# A nanobody at the surface of a GrpB family protein

The target was a GrpB family protein from Gammaproteobacteria.

Target sequence: LDIFVGVDKQQLERSVSALKQLGFEEKRDTLRTHQLCMLESTNEQDVALQVVELGSEFECFLTFRDKLRENSSLVGEYNSLKRECEGLEANAYREKKSAFIEGVLSSQ

Starting nanobody, numbered sequentially along the chain: QVQLQESGGGLVQAGGSLRLSCVASGRISRYAPMVWFRQAPGKERKFVAAIFRTVTYYAESVKGRFTISRDNAKNTVHLQMNSLKPEDTAVYYCHSEDGFTNQRYWGKGTQVTVSS

The predicted pose of the binder on its target:
Amino acid sequence: LDIFVGVDKQQLERSVSALKQLGFEEKRDTLRTHQLCMLESTNEQDVALQVVELGSEFECFLTFRDKLRENSSLVGEYNSLKRECEGLEANAYREKKSAFIEGVLSSQ
Amino acid sequence: QVQLQESGGGLVQAGGSLRLSCVASGRISRYAPMVWFRQAPGKERKFVAAIFRTVTYYAESVKGRFTISRDNAKNTVHLQMNSLKPEDTAVYYCHSEDGFTNQRYWGKGTQVTVSS
């Protein structure tokens, strides 16, 4: 389960510190910048956060989530893609998923 | 399944240059950062450089000496390492994590040794 958290400019470090006090820790060996931080729960299985500064290049993660939230047809397409790829080679699934995400993000 | 394969490591004298390459067996989304990490003996793995979409990031210890670039047509990321120092000696790992699913991919690493 991945949760995206958008934060205002220059609020990332404060937000990360607060999340650490709530039982999260920064993921090791991930890209960490002043605009992006990935954390995982120490208390709950498979819960991860991606803290993203609004206005940064990383905002695309929030944009994709928001487009899915706005359009149930896109959610249906995404879920059908996952089901159709069950049993496929992981590389083939990844390529189809990437194409879908890129298509959603390039549309207006 | 995606496999990342590093190449270009070796032994070089201080002040020299090396060019590392990382080739992915499948297409890597331009929305997946490509990252170089390195691990010196007895130390934790440390960030070196990353490319995400059009933006590059560098650790302070390598700024101005290392350049990361990406060739999406060849599914390849490069790390040009100039003005190498003995402290750059490490195993260099190519890494990517899909930012939408958190699936992580690591290469096996390539050894870089810088002698004085």

All structures and binding changes here were computed from predicted interfaces, and none was measured.

## The loops facing Glu57 and Glu102

The first candidate combined R30Y, V35I, R53F and Y57S, and was predicted to be severely damaging. It could not be placed reliably on the target. In the parent, binder Arg53 formed a salt bridge with target Glu57, and binder Tyr57 lay against target Thr33 and Phe58. Losing that charge and that ring may both have mattered.

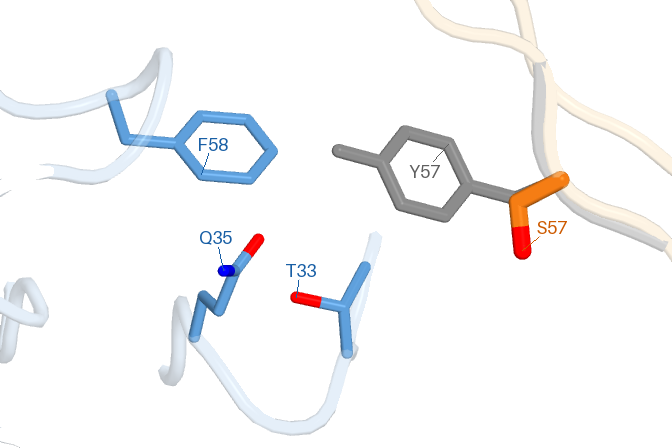
Y57S, overlaid on the parent's pose near target Thr33, Gln35 and Phe58, with the old side chain gray, the new one orange and target residues blue. In every panel, a dashed line is a polar contact in that particular model; the text goes by what most predictions agree on, which may be fewer bonds.

Y31P with D98N gave a poorer predicted binder. Tyr31 in the binder's CDR1 had reached target Cys60, Glu102 and Leu105, whereas proline met only Glu102, and binder Ser29 lost its hydrogen bond to that glutamate. Position 98 in CDR3 made little contact either way.

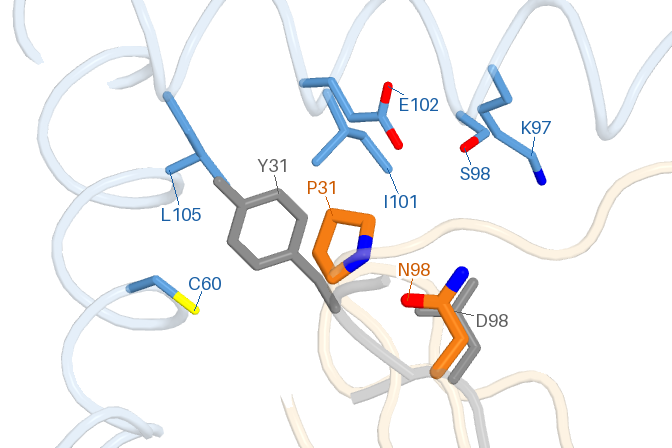
Y31P and D98N with target Cys60, Lys97, Glu102 and Leu105.

S29A, V35P, R53Q and R104Y together were computed to be unfavorable. In the binder, Ala29 could not hydrogen-bond to target Glu102, and Gln53 kept a bond to the backbone of target Glu57 but lost the salt bridge. Tyr104 traded hydrogen bonds to the target's Arg28 and Asp29 backbone for packing against Lys27 and Thr30. These polar losses were a plausible cause.

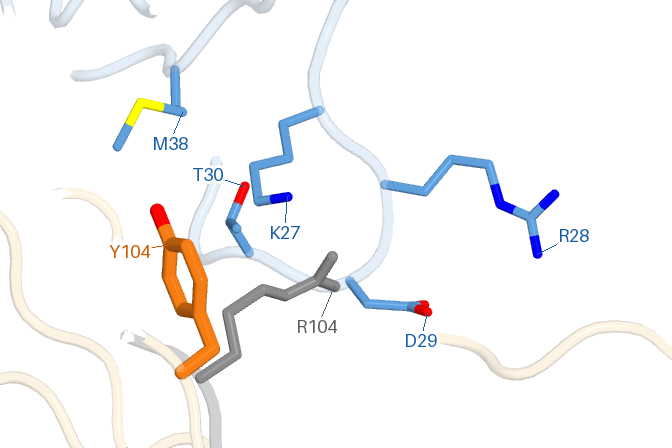
R104Y beside the target loop from Lys27 to Thr30.

Pairing Y31V with G99N was predicted to be tolerated, leaving the standing about level. Valine gave up most of the tyrosine's contact, while binder Asn99 added a side-chain hydrogen bond to target Gln50 and leaned on target Phe61. Gain and loss may have cancelled, and the parent was retained.

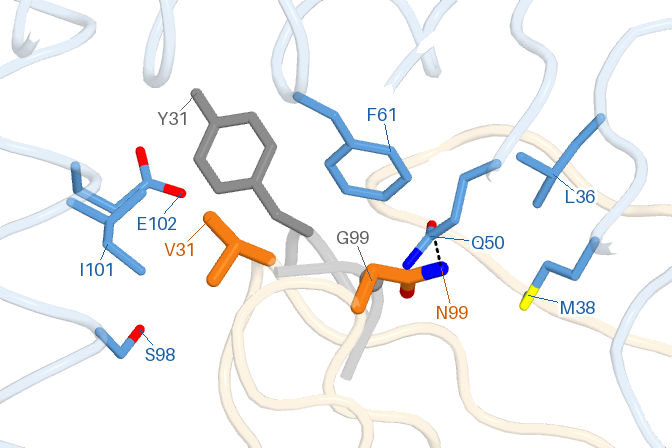
G99N and Y31V with target Gln50, Phe61, Ile101 and Glu102.

The candidate carrying R27Y, S29R, T54E and D98I was a poorer predicted binder. The salt bridge to target Glu102 moved from binder position 27 to 29, leaving Tyr27 only grazing target Arg94. Binder Glu54 brought a negative charge near target Glu57, probably an unwelcome one.

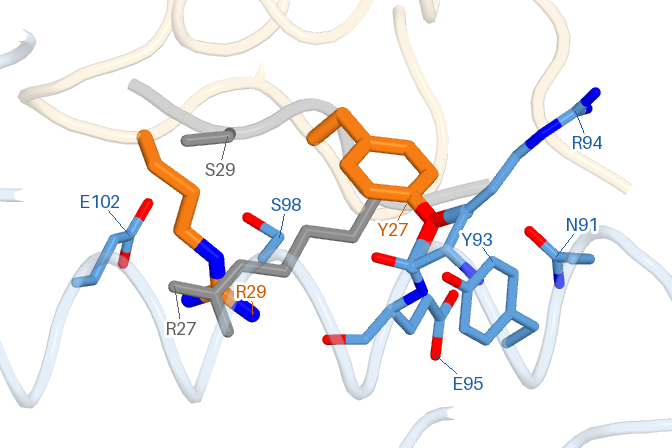
R27Y and S29R near target Arg94, Glu95 and Glu102.

## The aromatic patches and their rims

Y57I plus F100L was computed to be unfavorable. Binder Ile57 touched target Leu31 and Thr33 but no longer Phe58. At the CDR3 tip, Phe100 had nestled among the target's Phe61, Phe64, Ile101 and Leu105; leucine picked up Phe4 but let go of Leu105. Flat rings may fit these patches better than branched chains.

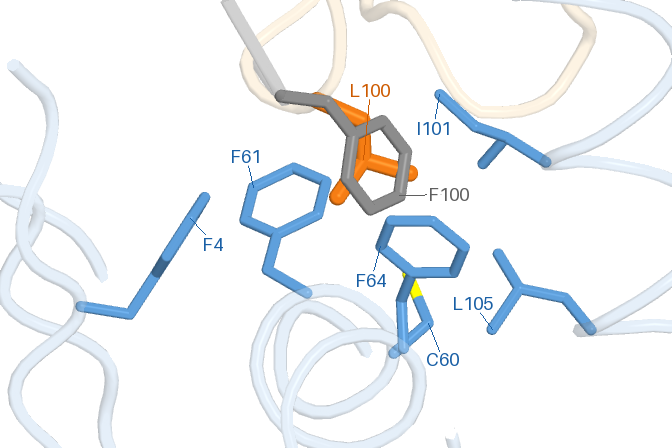
F100L among target Phe4, Phe61, Phe64, Ile101 and Leu105.

G26A, S29T, A50S and T54S made a poorer predicted binder. Binder Thr29 preserved the hydrogen bond to target Glu102 and added contact with Ser98, while binder Ala26 settled against target Asn91. The contacts did not explain the decline.

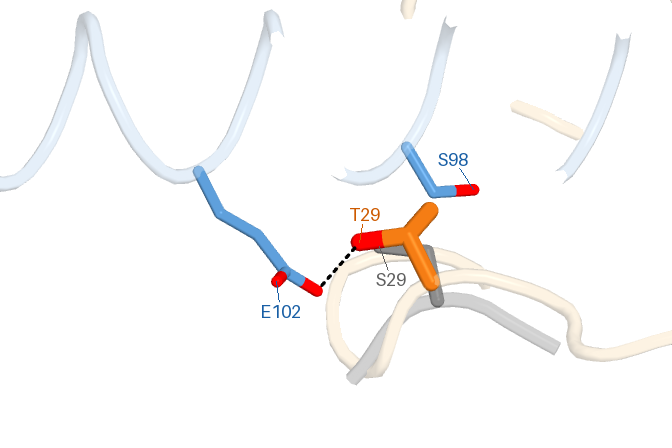
S29T beside target Ser98 and Glu102.

R30I, T54R, Y57F and E97Q were jointly predicted to be advantageous, and this candidate became the parent. Where threonine had hardly reached target Glu57, binder Arg54 formed a salt bridge with it. Binder Phe57 still covered target Thr33 and Phe58, suggesting that the hydroxyl was dispensable. Binder Gln97 exchanged a salt bridge to target Lys27 for contact with Met38, and Ile30 stayed peripheral. The new charge pair was a plausible contributor, though it was never tested alone.

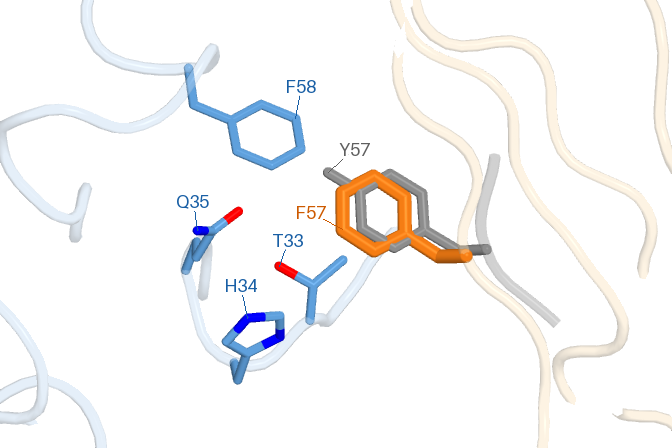
Y57F with target Thr33, His34, Gln35 and Phe58.

Combining V55G, F57R, D98Y and F100P was computed to be highly unfavorable, and no trustworthy complex emerged. The binder had lost both the ring against target Phe58 and the ring beside target Phe61 and Phe64, probably stripping much of its hydrophobic anchoring.

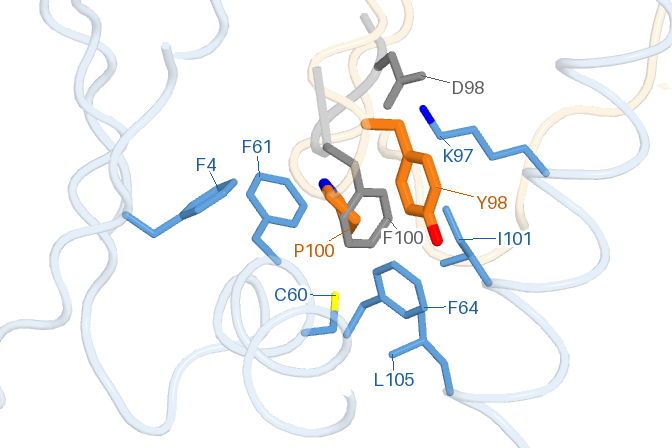
F100P and D98Y with target Phe61, Phe64, Lys97 and Ile101.

For R27Q, S29D, R54E and V55I, the prediction was heavy damage, again without a dependable binding geometry. The binder's arginine partners for target Glu102 and Glu57, at positions 27 and 54, were gone, and an acidic residue now sat near each glutamate. Repulsion was a reasonable suspect.

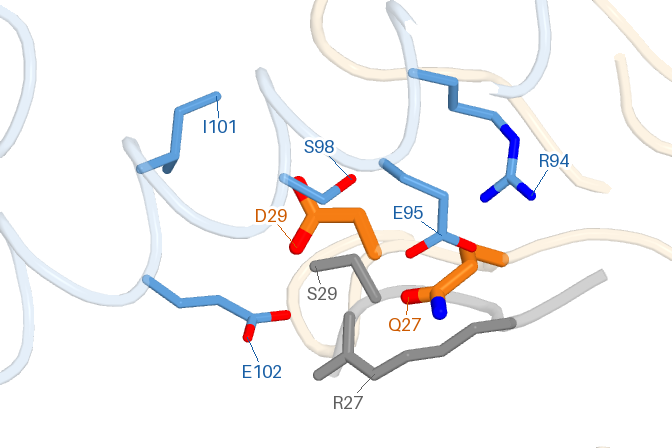
R27Q and S29D, overlaid on the parent's pose near target Glu95, Ser98 and Glu102.

## The Leu31 loop and the Arg94 helix

P33A with D98N produced a better predicted binder, and both were carried forward. Binder Ala33 made less contact with target Leu31 than proline had, and Asn98 just brushed target Ser98. Nearby, however, binder Gln97 moved against Leu31, Phe100 gained target Cys60 and Thr101 gained target Arg94. CDR3 may have seated better, although D98N had also appeared in an unfavorable pair and could not be credited alone.

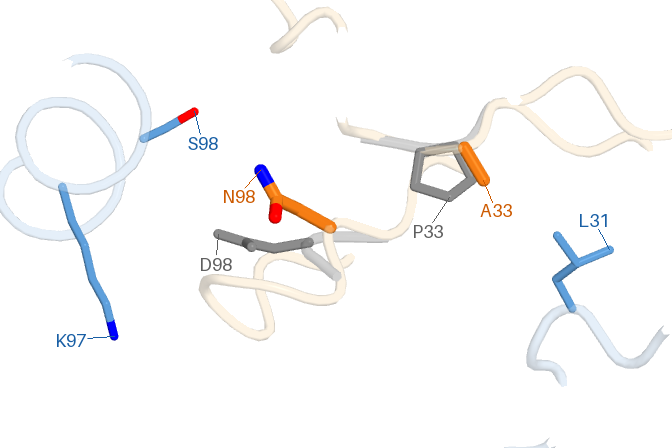
P33A and D98N with target Leu31, Lys97 and Ser98.

R104Y and Y105F were predicted to be tolerated, with no real change, so the parent stayed. Tyrosine at binder position 104 relieved a like-charge approach to target Lys27 and contacted Met38 instead of Thr30. Binder residue 105 was marginal to the interface before and after.

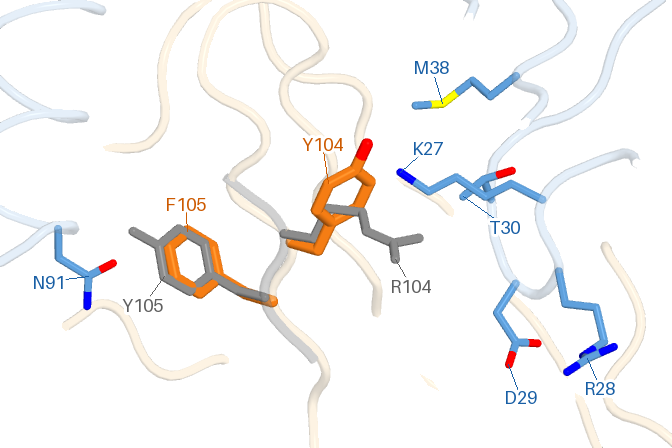
R104Y and Y105F with target Lys27, Thr30, Met38 and Asn91.

The A50Y and R54H candidate was computed to be unfavorable. Binder Tyr50 extended beyond target Leu31 to Thr33 and Phe58 and hydrogen-bonded to Glu57. Yet His54 lost hold of the target, and binder Arg53 also lost its salt bridge to Glu57. The added contact apparently could not replace the charge pairing.

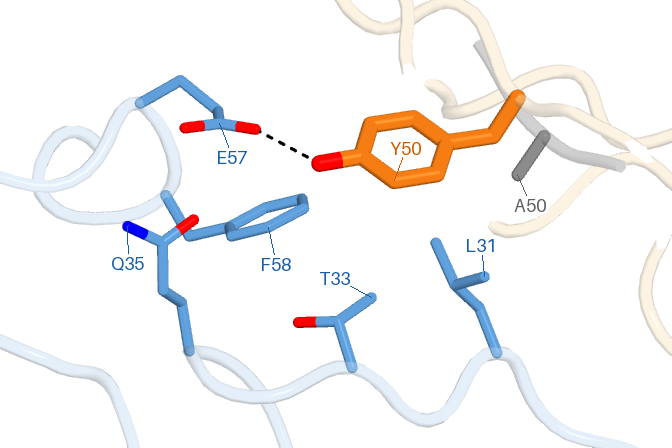
A50Y among target Leu31, Thr33, Glu57 and Phe58.

V35M together with T101S was predicted to be damaging. Binder Met35 touched target Leu31 as valine had, but binder Ala50 and Gln97 slipped off it. Binder Thr101 had rested along target Arg94, Lys97 and Ser98, with a backbone hydrogen bond to Arg94; serine, one methyl group smaller, maintained none of this.

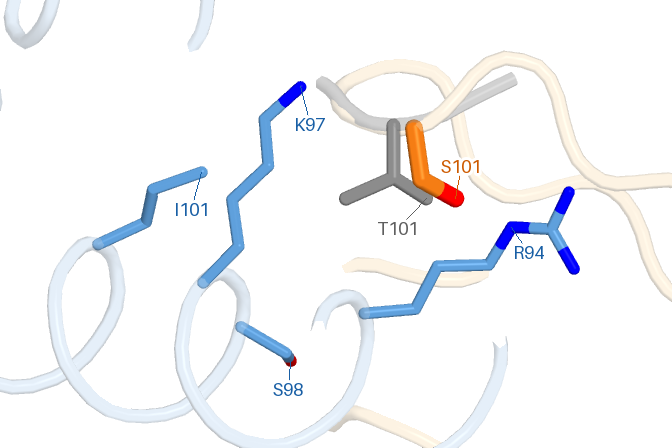
T101S facing target Arg94, Lys97, Ser98 and Ile101.

V55A and T101V yielded a better predicted binder, which became the parent. Binder Val101 kept all of threonine's contacts. Given the serine result, this suggested a preference for a branched side chain against the nonpolar stems of target Arg94 and Lys97, with no need for a hydroxyl. Binder Ala55 still touched target Glu57, and Arg54 now lay against it too, so either substitution could have helped.

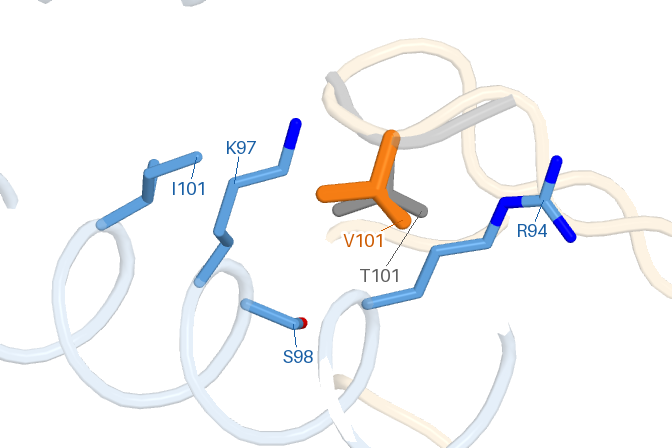
T101V facing target Arg94, Lys97, Ser98 and Ile101.

## The surfaces around Phe58 and Phe61

R53E with F57L was computed to be unfavorable. Binder Glu53 could not pair with target Glu57, and neighboring Arg54 lost its salt bridge as well. Binder Leu57 retained target Thr33 but fell short of His34 and Phe58, echoing the earlier isoleucine.

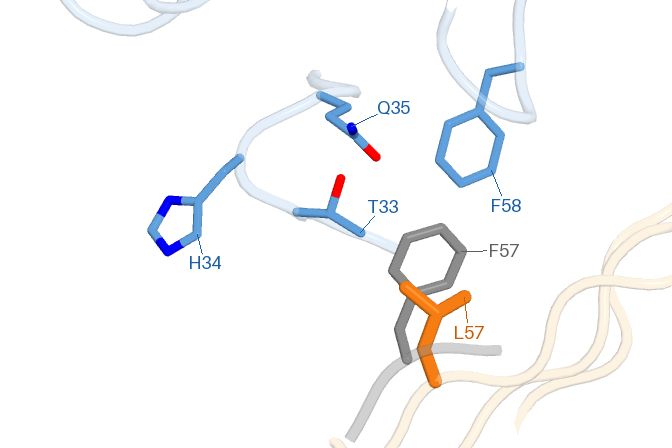
F57L with target Thr33, His34, Gln35 and Phe58.

A50S, G99L, F100W and Y105F resulted in a much poorer predicted binder. Binder Trp100 met the same target residues as phenylalanine, and Leu99 added side-chain contact with target Leu31, Met38, Phe58 and Phe61. However, the backbone hydrogen bond from binder position 99 to target Gln50 vanished, and binder Val35, Phe47 and Ser50 drew back from Leu31. The bulkier CDR3 tip may have wedged the surfaces apart.

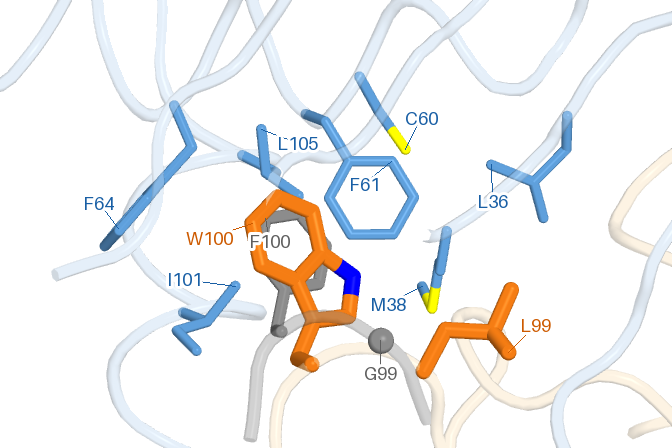
F100W and G99L with target Met38, Phe61, Phe64 and Ile101.

F100Y and Y105T were predicted to be damaging. Binder Tyr100 preserved the ring's contacts and added hydrogen bonds to the backbone of target Cys60 and Phe61, while Thr105 stood clear of the target. The contacts offered no clear explanation, though burying a hydroxyl may have carried a cost.

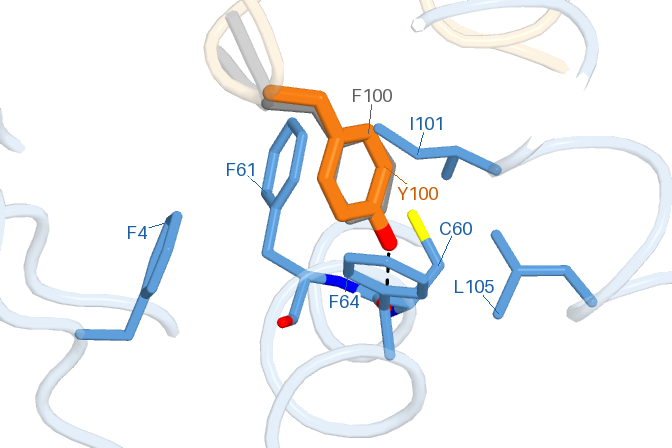
F100Y among target Cys60, Phe61, Phe64, Ile101 and Leu105.

## The whole interface

The best design carried R30I, P33A, T54R, V55A, Y57F, E97Q, D98N and T101V. It was a far better predicted binder than the start, with a confidently modelled interface.

Final sequence: QVQLQESGGGLVQAGGSLRLSCVASGRISIYAAMVWFRQAPGKERKFVAAIFRRATFYAESVKGRFTISRDNAKNTVHLQMNSLKPEDTAVYYCHSQNGFVNQRYWGKGTQVTVSS

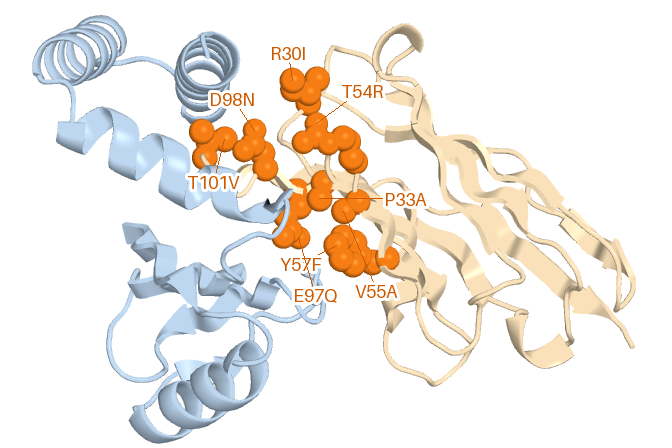
The final complex, with the target pale blue, the binder pale orange and side chains that differ from the start as orange spheres.

The predictions favored phenylalanine at binder position 100, in the target pocket lined by Cys60, Phe61, Phe64, Ile101 and Leu105, and an aromatic ring at binder position 57, against target Thr33 and Phe58. Beside the pocket, they favored a compact, branched residue such as valine at binder position 101, and the backbone hydrogen bond from position 99 to target Gln50. Target Leu31 was best cradled by the binder's Val35, Phe47, Ala50 and Gln97.

Around this core, the predictions favored arginines at binder positions 53 and 54 for target Glu57, and binder Arg27 and Ser29 for target Glu102. They argued against acidic residues near either glutamate, nonaromatic residues at binder position 57, and added bulk at the CDR3 tip. Because every substitution was tested alongside others, these preferences remain inferences.